Engineer: How does a binder grip helices where leucines and valines lie among threonines and acidic side chains? That is the problem at this site on a tetratricopeptide repeat protein from Micromonospora.

The target: MPLSASQLLTKALHLLDRGDIEGGETLLRQAAGSSAETADSVTAVTALCCLGELLVQQGRRTEAVETLRSCLAVPLPDDLAEVCAAERATARQHLADLA

The starting nanobody, numbered sequentially rather than by an antibody scheme: QVQLQESGGGLVQAGGSLRLTCALSERASRRRVLGWFRQPPGKEREFVASLRGSVGITHYTDSVKGRFTISRDNAENTLYLQMNSLKTEDTAVYYCAATNSFISRSREAYDYWGQGTQVTVSS

Computed backbone of the complex, before any changes:
Amino acid sequence: MPLSASQLLTKALHLLDRGDIEGGETLLRQAAGSSAETADSVTAVTALCCLGELLVQQGRRTEAVETLRSCLAVPLPDDLAEVCAAERATARQHLADLA
Amino acid sequence: QVQLQESGGGLVQAGGSLRLTCALSERASRRRVLGWFRQPPGKEREFVASLRGSVGITHYTDSVKGRFTISRDNAENTLYLQMNSLKTEDTAVYYCAATNSFISRSREAYDYWGQGTQVTVSS
């Protein structure tokens, strides 16, 4: 059975915590793509925020800026705005730091 | 301010249960990741469990999987660690912690810490 966007995100974060940076990045990108296809806004925001942070850590500035902007562009219904507030604030802070 | 305060520790017999509580200030409750760490006697502080609030994703160190559960109550700004089937090796000072890092298992990633609560598991 193919993994859901949430399952992809869970596995990605696990790989990153174990130091598997390439595997983690691959699954973060898959989670972001899958969550966009299924309109899973919370998973999309979280995956894009984490991916953007990984890219910042690796010095991949242009990709980081694009990814963090995509995070902030994810449409969120009003009832989910608070759920993702910390991720969106983090994305804004990283973008400010990269400017 | 970002403040965290643990409670609920104590003395318990092996096989028993305890529930630890971490009172979170509003700023602590808004961190992306909340976690529990522990420091066994004579050892360094080690990861126990974490919770990423937006997605509810939890991680556990292998030695506690199936026995411990991290959870939170957003209305009460409270983080919990339910500890079941306790073993003598679970004896430690338990700390709650908070971070905005995407890495959740490293103690160096956490910015804010509580003062700790002692858990002693007797045989």

Analyst: It has to cover nonpolar surface while giving partners to the polar groups it buries. At the start, its CDR1 faces the target's Glu53 and Glu87, CDR2 runs from Leu9 to Val83, and CDR3 lies by Leu16 and Asp17. All the structures are computed, and each change in binding reflects a model's assessment of the interface rather than a measurement.

Engineer: The first step is I57K, in CDR2. What happens?

Analyst: Predicted affinity decreases sharply. Ile57 rests against the target's Leu9 and Thr10, while the lysine variant cannot be placed reliably. A charged side chain is probably a poor cover for that largely nonpolar patch.

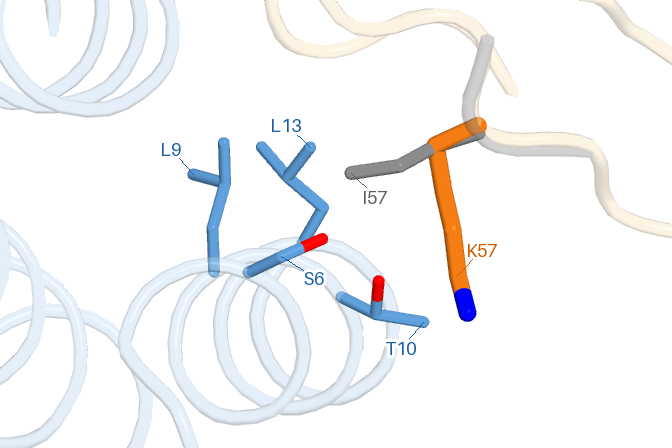
I57K laid onto the earlier pose near the target's Ser6, Leu9, Thr10 and Leu13, with the old side chain gray, the new one orange and target residues blue. The close-ups each come from a single predicted structure, whose polar contacts are dashed; the description keeps to bonds found in a majority of the models.

Engineer: And S54M, in the same loop?

Analyst: It comes out far behind in the prediction. Ser54 hydrogen-bonds to the target's Thr46 and Glu87 and touches Val83. With methionine, no dependable complex emerges. It is longer and has no hydroxyl, so both size and lost bonding may matter.

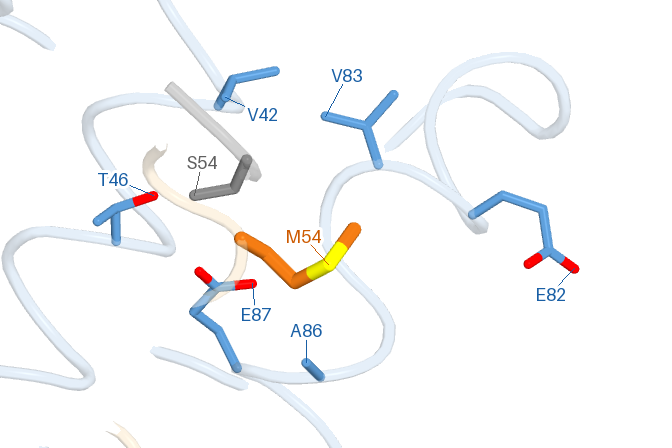
S54M with the target's Thr46, Val83 and Glu87.

Engineer: What about R30F, in CDR1?

Analyst: That is expected to hurt. Either side chain only grazes the target's Ala86, and the binder's His59 gains a hydrogen bond to the target's His14. These contacts don't explain the loss.

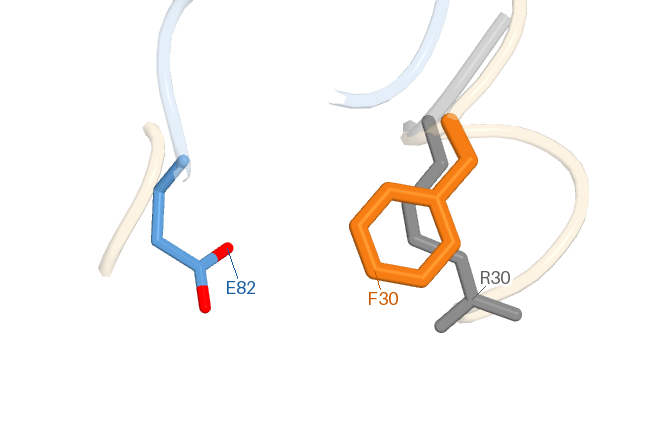
R30F beside the target's Glu82.

Engineer: Suppose I57R comes with S101G and S104R in CDR3.

Analyst: Predicted binding is greatly reduced, and the pose becomes uncertain. In the incumbent, our best design so far, Ile57 covers the target's Leu9 and Thr10, Ser101 brushes Glu53, and Ser104 hydrogen-bonds to Asp17. A charge at position 57 is again a suspect, but the three effects can't be separated.

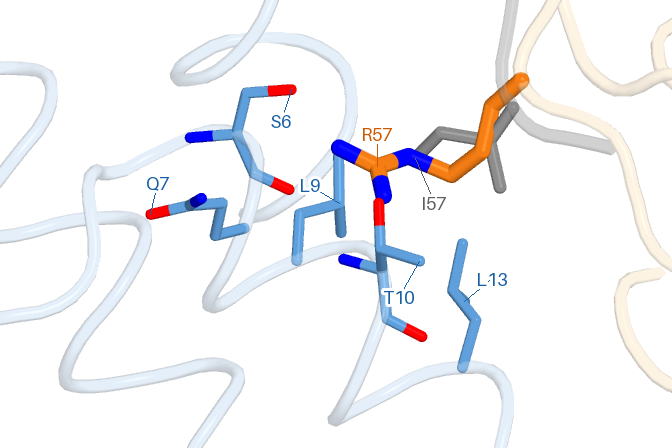
I57R laid onto the earlier pose, with the target's Leu9, Thr10 and Leu13.

Engineer: How do S54R, I57D and F102E fare together?

Analyst: They fall far behind in the prediction, with no trustworthy placement. Phe102, in CDR3, lies against the target's Leu16, Cys50, Glu53, Leu54 and Gln57. Glutamate there would put acid beside acid, while the other replacements remove the Ser54 hydroxyl and charge the nonpolar position 57. Any of these could contribute.

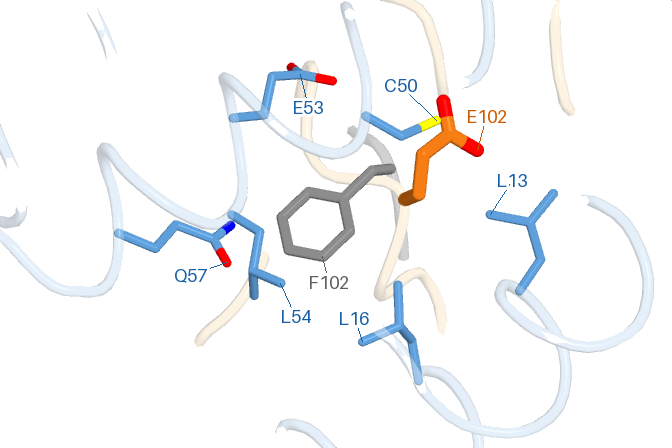
F102E among the target's Leu16, Cys50, Glu53, Leu54 and Gln57.

Engineer: What does V55Q do in CDR2?

Analyst: The variant is predicted to bind more weakly. Val55 nestles against the target's Leu9, Val42 and Thr46. Glutamine keeps the latter two and hydrogen-bonds to Thr46, but leaves Leu9. The new bond apparently doesn't repay the lost nonpolar fit.

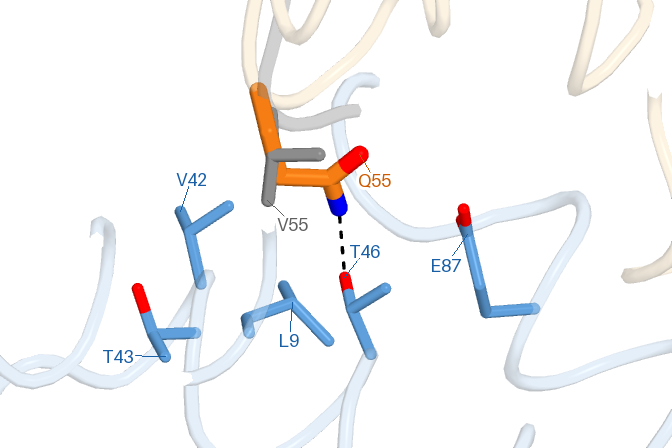
V55Q with the target's Leu9, Val42 and Thr46.

Engineer: And F102L, in CDR3?

Analyst: Predicted affinity increases, making this the incumbent. Leucine keeps the ring's contacts with the target's Leu16, Cys50 and Leu54 and drops those with the polar Glu53 and Gln57. The binder's Ile103 also settles against the target's Asp17. A smaller hydrophobic side chain seems to match this patch better, even though it touches less.

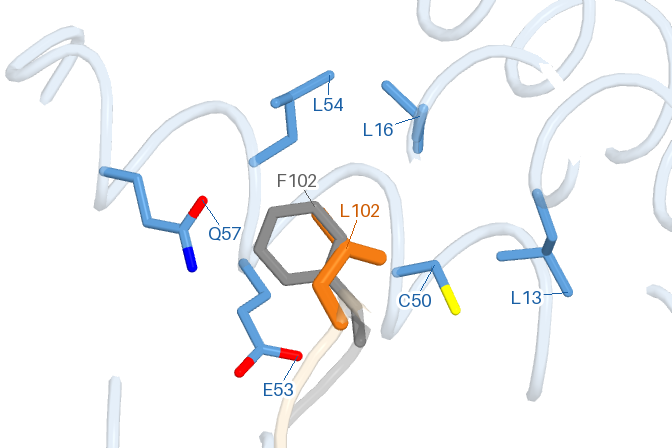
F102L with the target's Leu16, Cys50, Glu53, Leu54 and Gln57.

Engineer: The next step combines S54K, I57Q and, in CDR3, R105Y.

Analyst: That is expected to hurt badly, and no reliable pose results. Ser54 loses its hydroxyl, Ile57 turns polar, and Arg105, which lies against the target's Asp17, loses its complementary charge. Positions 54 and 57 have each proved sensitive alone, so this says little about tyrosine at 105.

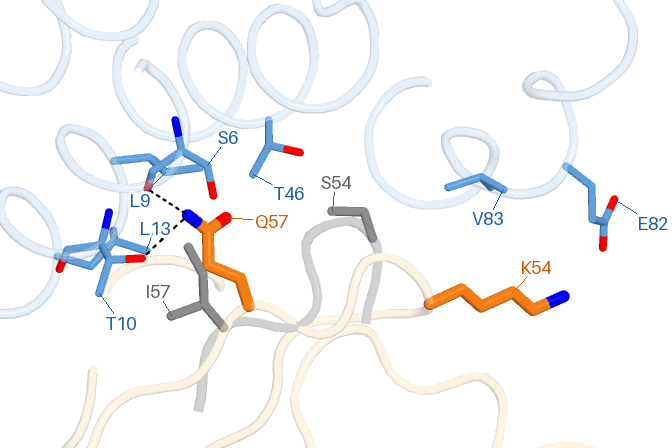
I57Q and S54K with the target's Leu9, Thr10, Thr46 and Val83.

Engineer: What about S54E alone?

Analyst: Predicted binding is much reduced. Glutamate still touches the target's Val83 but makes neither of serine's hydrogen bonds. The binder's Arg32 also loses its packing against Ala86 and Glu87, and its Val55 leaves Leu9. A longer, acidic side chain near the target's Glu87 plausibly pushes the surfaces apart.

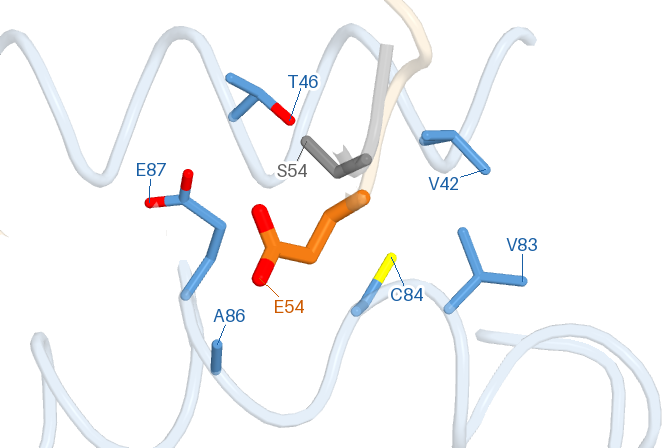
S54E with the target's Thr46, Val83 and Glu87.

Engineer: And R32G, in CDR1?

Analyst: It comes out behind in the prediction. Arg32 forms a salt bridge with the target's Glu53 and lies along Ala86, Glu87 and Thr90, whereas glycine just skims Ala86. CDR3 shifts too: Ser101 and the Leu102 backbone bond to Glu53, and Leu102 trades the target's Leu16 and Leu54 for Cys49. Those bonds seem a poor substitute for the charge pair and packing.

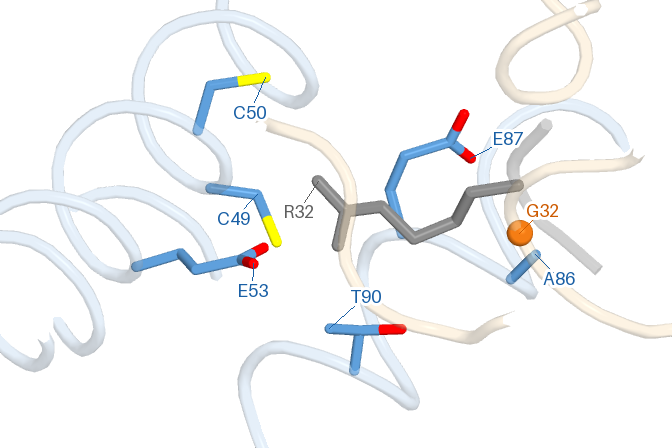
R32G with the target's Glu53, Ala86, Glu87 and Thr90.

Engineer: How does S54V do?

Analyst: Predicted affinity drops steeply. Valine keeps the contact with the target's Val83 but cannot hydrogen-bond to Thr46 or Glu87. Since it is only modestly larger than serine, this suggests that the hydroxyl itself matters, though branching may cost something too.

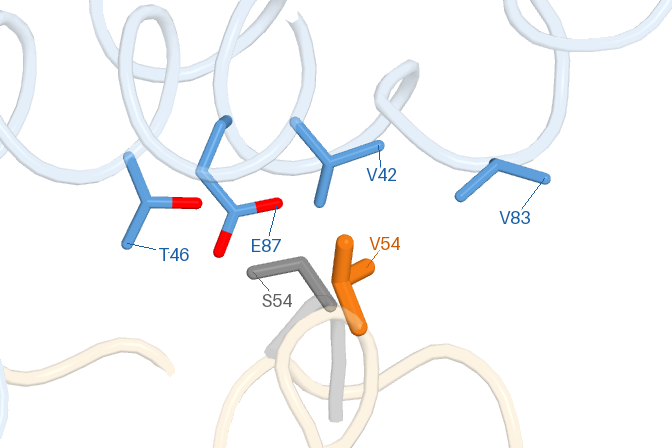
S54V with the target's Val42, Thr46, Val83 and Glu87.

Engineer: What follows from L102G?

Analyst: This replacement is expected to hurt. Packing against the target's Leu16, Cys50 and Leu54 gives way to a backbone hydrogen bond with Glu53. The binder's Ile103 moves from Asp17 to Leu54, and its Ser104 loses a bond to Asp17. The patch evidently needs some hydrophobic bulk, and glycine may also loosen the loop.

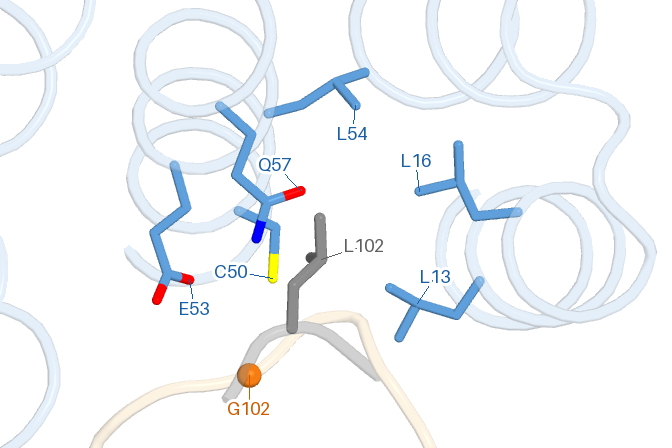
L102G with the target's Leu16, Cys50, Glu53 and Leu54.

Engineer: And V55Y?

Analyst: It is predicted to bind far more weakly. Tyrosine retains the target's Leu9 and Val42 and hydrogen-bonds to Thr43, but leaves Thr46. The binder's neighboring Ser54 loses its own bond to Thr46. The ring probably displaces the loop, and as with glutamine, a new hydrogen bond doesn't compensate.

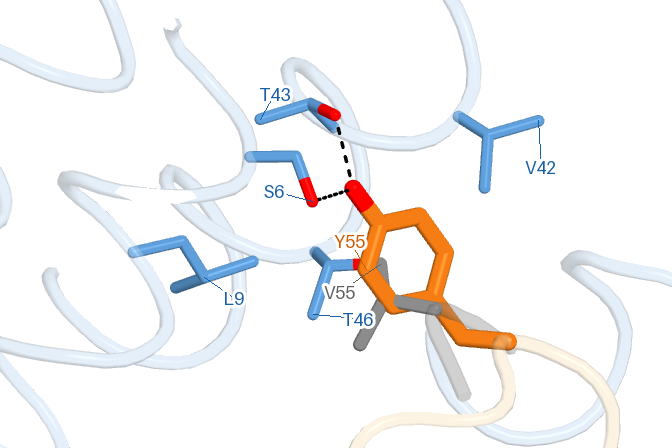
V55Y with the target's Leu9, Val42, Thr43 and Thr46.

Engineer: What if R32Q, L102E and R105V come together?

Analyst: Predicted binding is severely reduced, and the model finds no convincing arrangement. The positive charges facing the target's Glu53 and Asp17 disappear, and an acid replaces the leucine on its hydrophobic patch. All three look unfavorable on this acidic surface, but their shares are unknown.

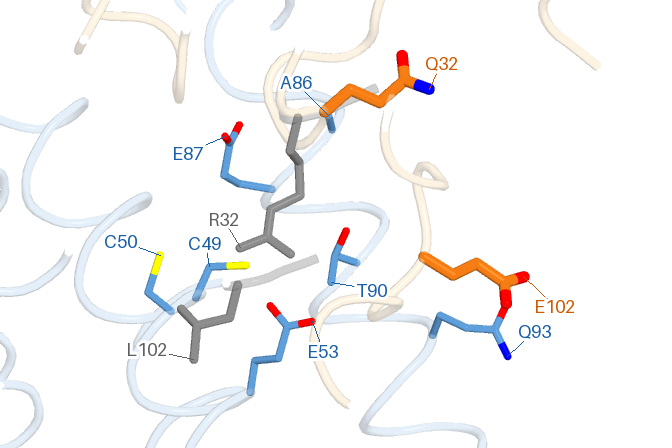
L102E and R32Q laid onto the earlier pose, with the target's Cys50, Glu53, Glu87 and Thr90.

Engineer: What about R32Y?

Analyst: It lands far behind in the prediction, with its placement unresolved. Tyrosine cannot reproduce arginine's salt bridge to the target's Glu53. Glycine also lacks the charge and costs less, so the rigid ring may additionally fit badly beside Ala86, Glu87 and Thr90.

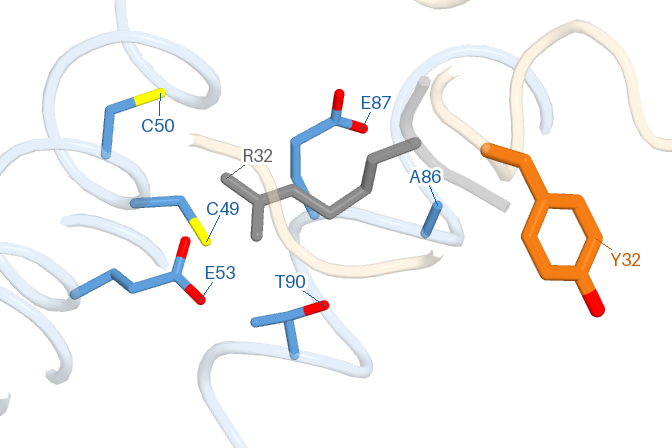
R32Y with the target's Glu53, Ala86, Glu87 and Thr90.

Engineer: And G53W, in CDR2?

Analyst: Predicted binding is improved, and the tryptophan is carried forward in the new incumbent. Gly53 has no consistent contact, while Trp53 lightly touches the target's Glu82 and Val83. It may shelter the edge of the interface or steady the loop, but such faint contacts don't establish the reason.

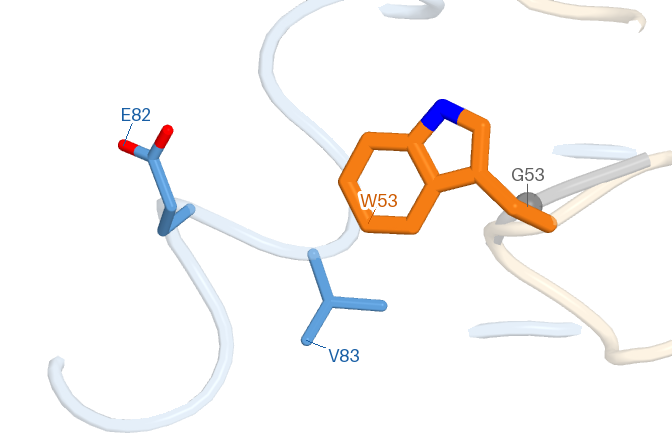
G53W beside the target's Glu82 and Val83.

Engineer: Now take R32K with I103F and S104A in CDR3.

Analyst: Predicted binding is essentially unchanged, so the incumbent stays. Lysine preserves the salt bridge to the target's Glu53 and the packing, though not arginine's hydrogen bond to Thr90. Phe103 keeps the target's Leu16 and exchanges Asp17 for Ile21 and Gln57, while Ala104 gives up serine's bonds to Asp17. Each replacement may be harmless, or gains may offset losses.

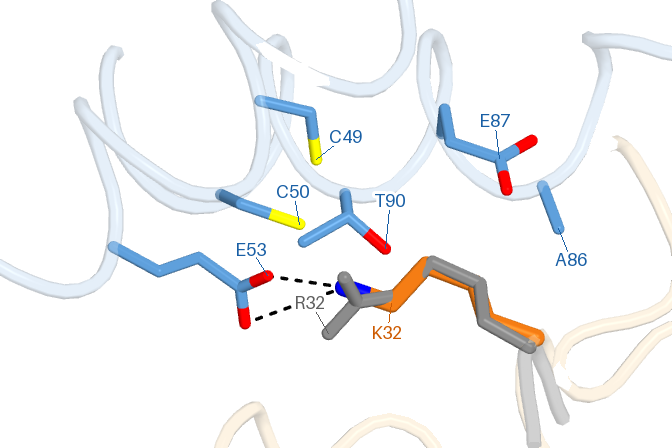
R32K with the target's Glu53, Ala86, Glu87 and Thr90.

Engineer: How about R31F and R32K in CDR1, with T58P in CDR2?

Analyst: The set comes out ahead in the prediction, and all three enter the incumbent. Phe31 brushes the target's Ala86, where Arg31 has no steady partner. Lys32 keeps the Glu53 salt bridge but leaves Thr90, and position 58 makes no lasting contact as either residue.

Elsewhere, the binder's Ser29, Arg52 and Ser54 gain packing against the target's Val83, Thr46 and Cys84, respectively, while its Ser104 loses a bond to Asp17. The loops may be seated better, but no single replacement can take the credit.

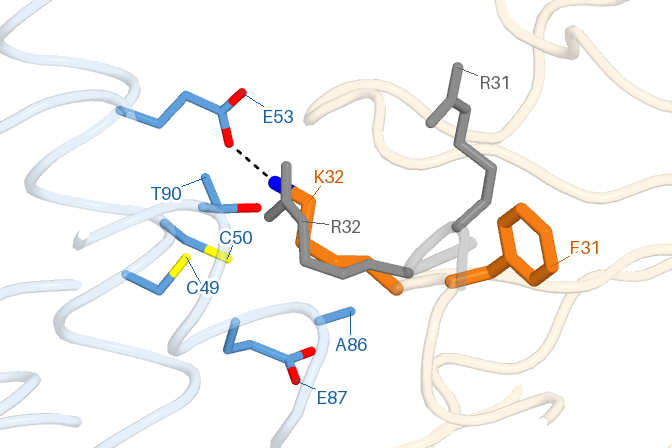
R32K and R31F with the target's Glu53, Ala86, Glu87 and Thr90.

Engineer: And I103F by itself?

Analyst: Predicted affinity holds about level, and the isoleucine stays. Ile103 touches the target's Leu16 and Asp17, and phenylalanine touches only Leu16. Either hydrophobic side chain seems adequate there.

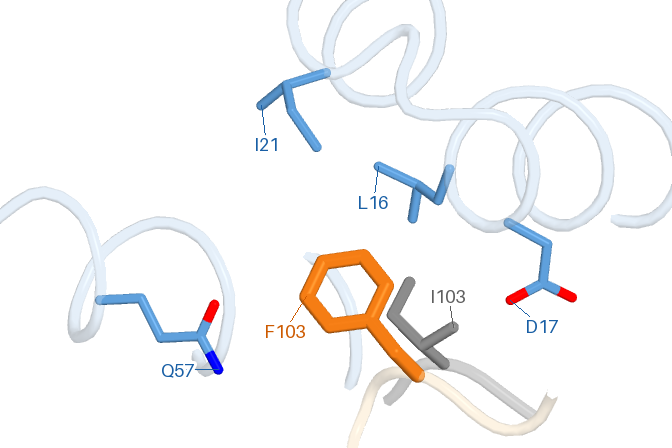
I103F with the target's Leu16, Asp17, Ile21 and Gln57.

Engineer: Which design is best overall?

Analyst: The one carrying R31F, R32K, G53W, T58P and F102L. It is predicted to bind much more tightly than the starting nanobody, with a confidently modelled interface.

Its sequence: QVQLQESGGGLVQAGGSLRLTCALSERASRFKVLGWFRQPPGKEREFVASLRWSVGIPHYTDSVKGRFTISRDNAENTLYLQMNSLKTEDTAVYYCAATNSLISRSREAYDYWGQGTQVTVSS

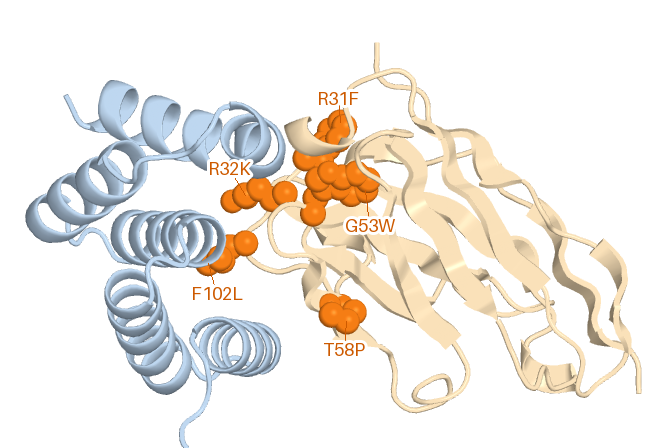
The whole final complex, with the target pale blue, the binder pale orange and side chains that differ from the start as orange spheres.

Engineer: So what does this target want from a binder?

Analyst: The predictions favor a small hydroxyl at binder position 54, bonded to the target's Thr46 and Glu87, with compact nonpolar side chains at 55 and 57 over Leu9. At 102 they prefer leucine to phenylalanine or glycine against the target's Leu16, Cys50 and Leu54. At 32 they favor a long positive side chain, arginine or lysine, paired with the target's Glu53. Tryptophan is favored over glycine at 53, and 103 accepts isoleucine or phenylalanine.

In the final model, the binder's Arg27, Ser29 and Asn74 also engage the target's Glu82, and its Arg105 pairs with Asp17, though no step tests these individually.

The predictions argue against replacing Ser54, putting a charge at 57, or fitting tyrosine at 32 or 55. They also discourage trading snug nonpolar packing for an extra hydrogen bond.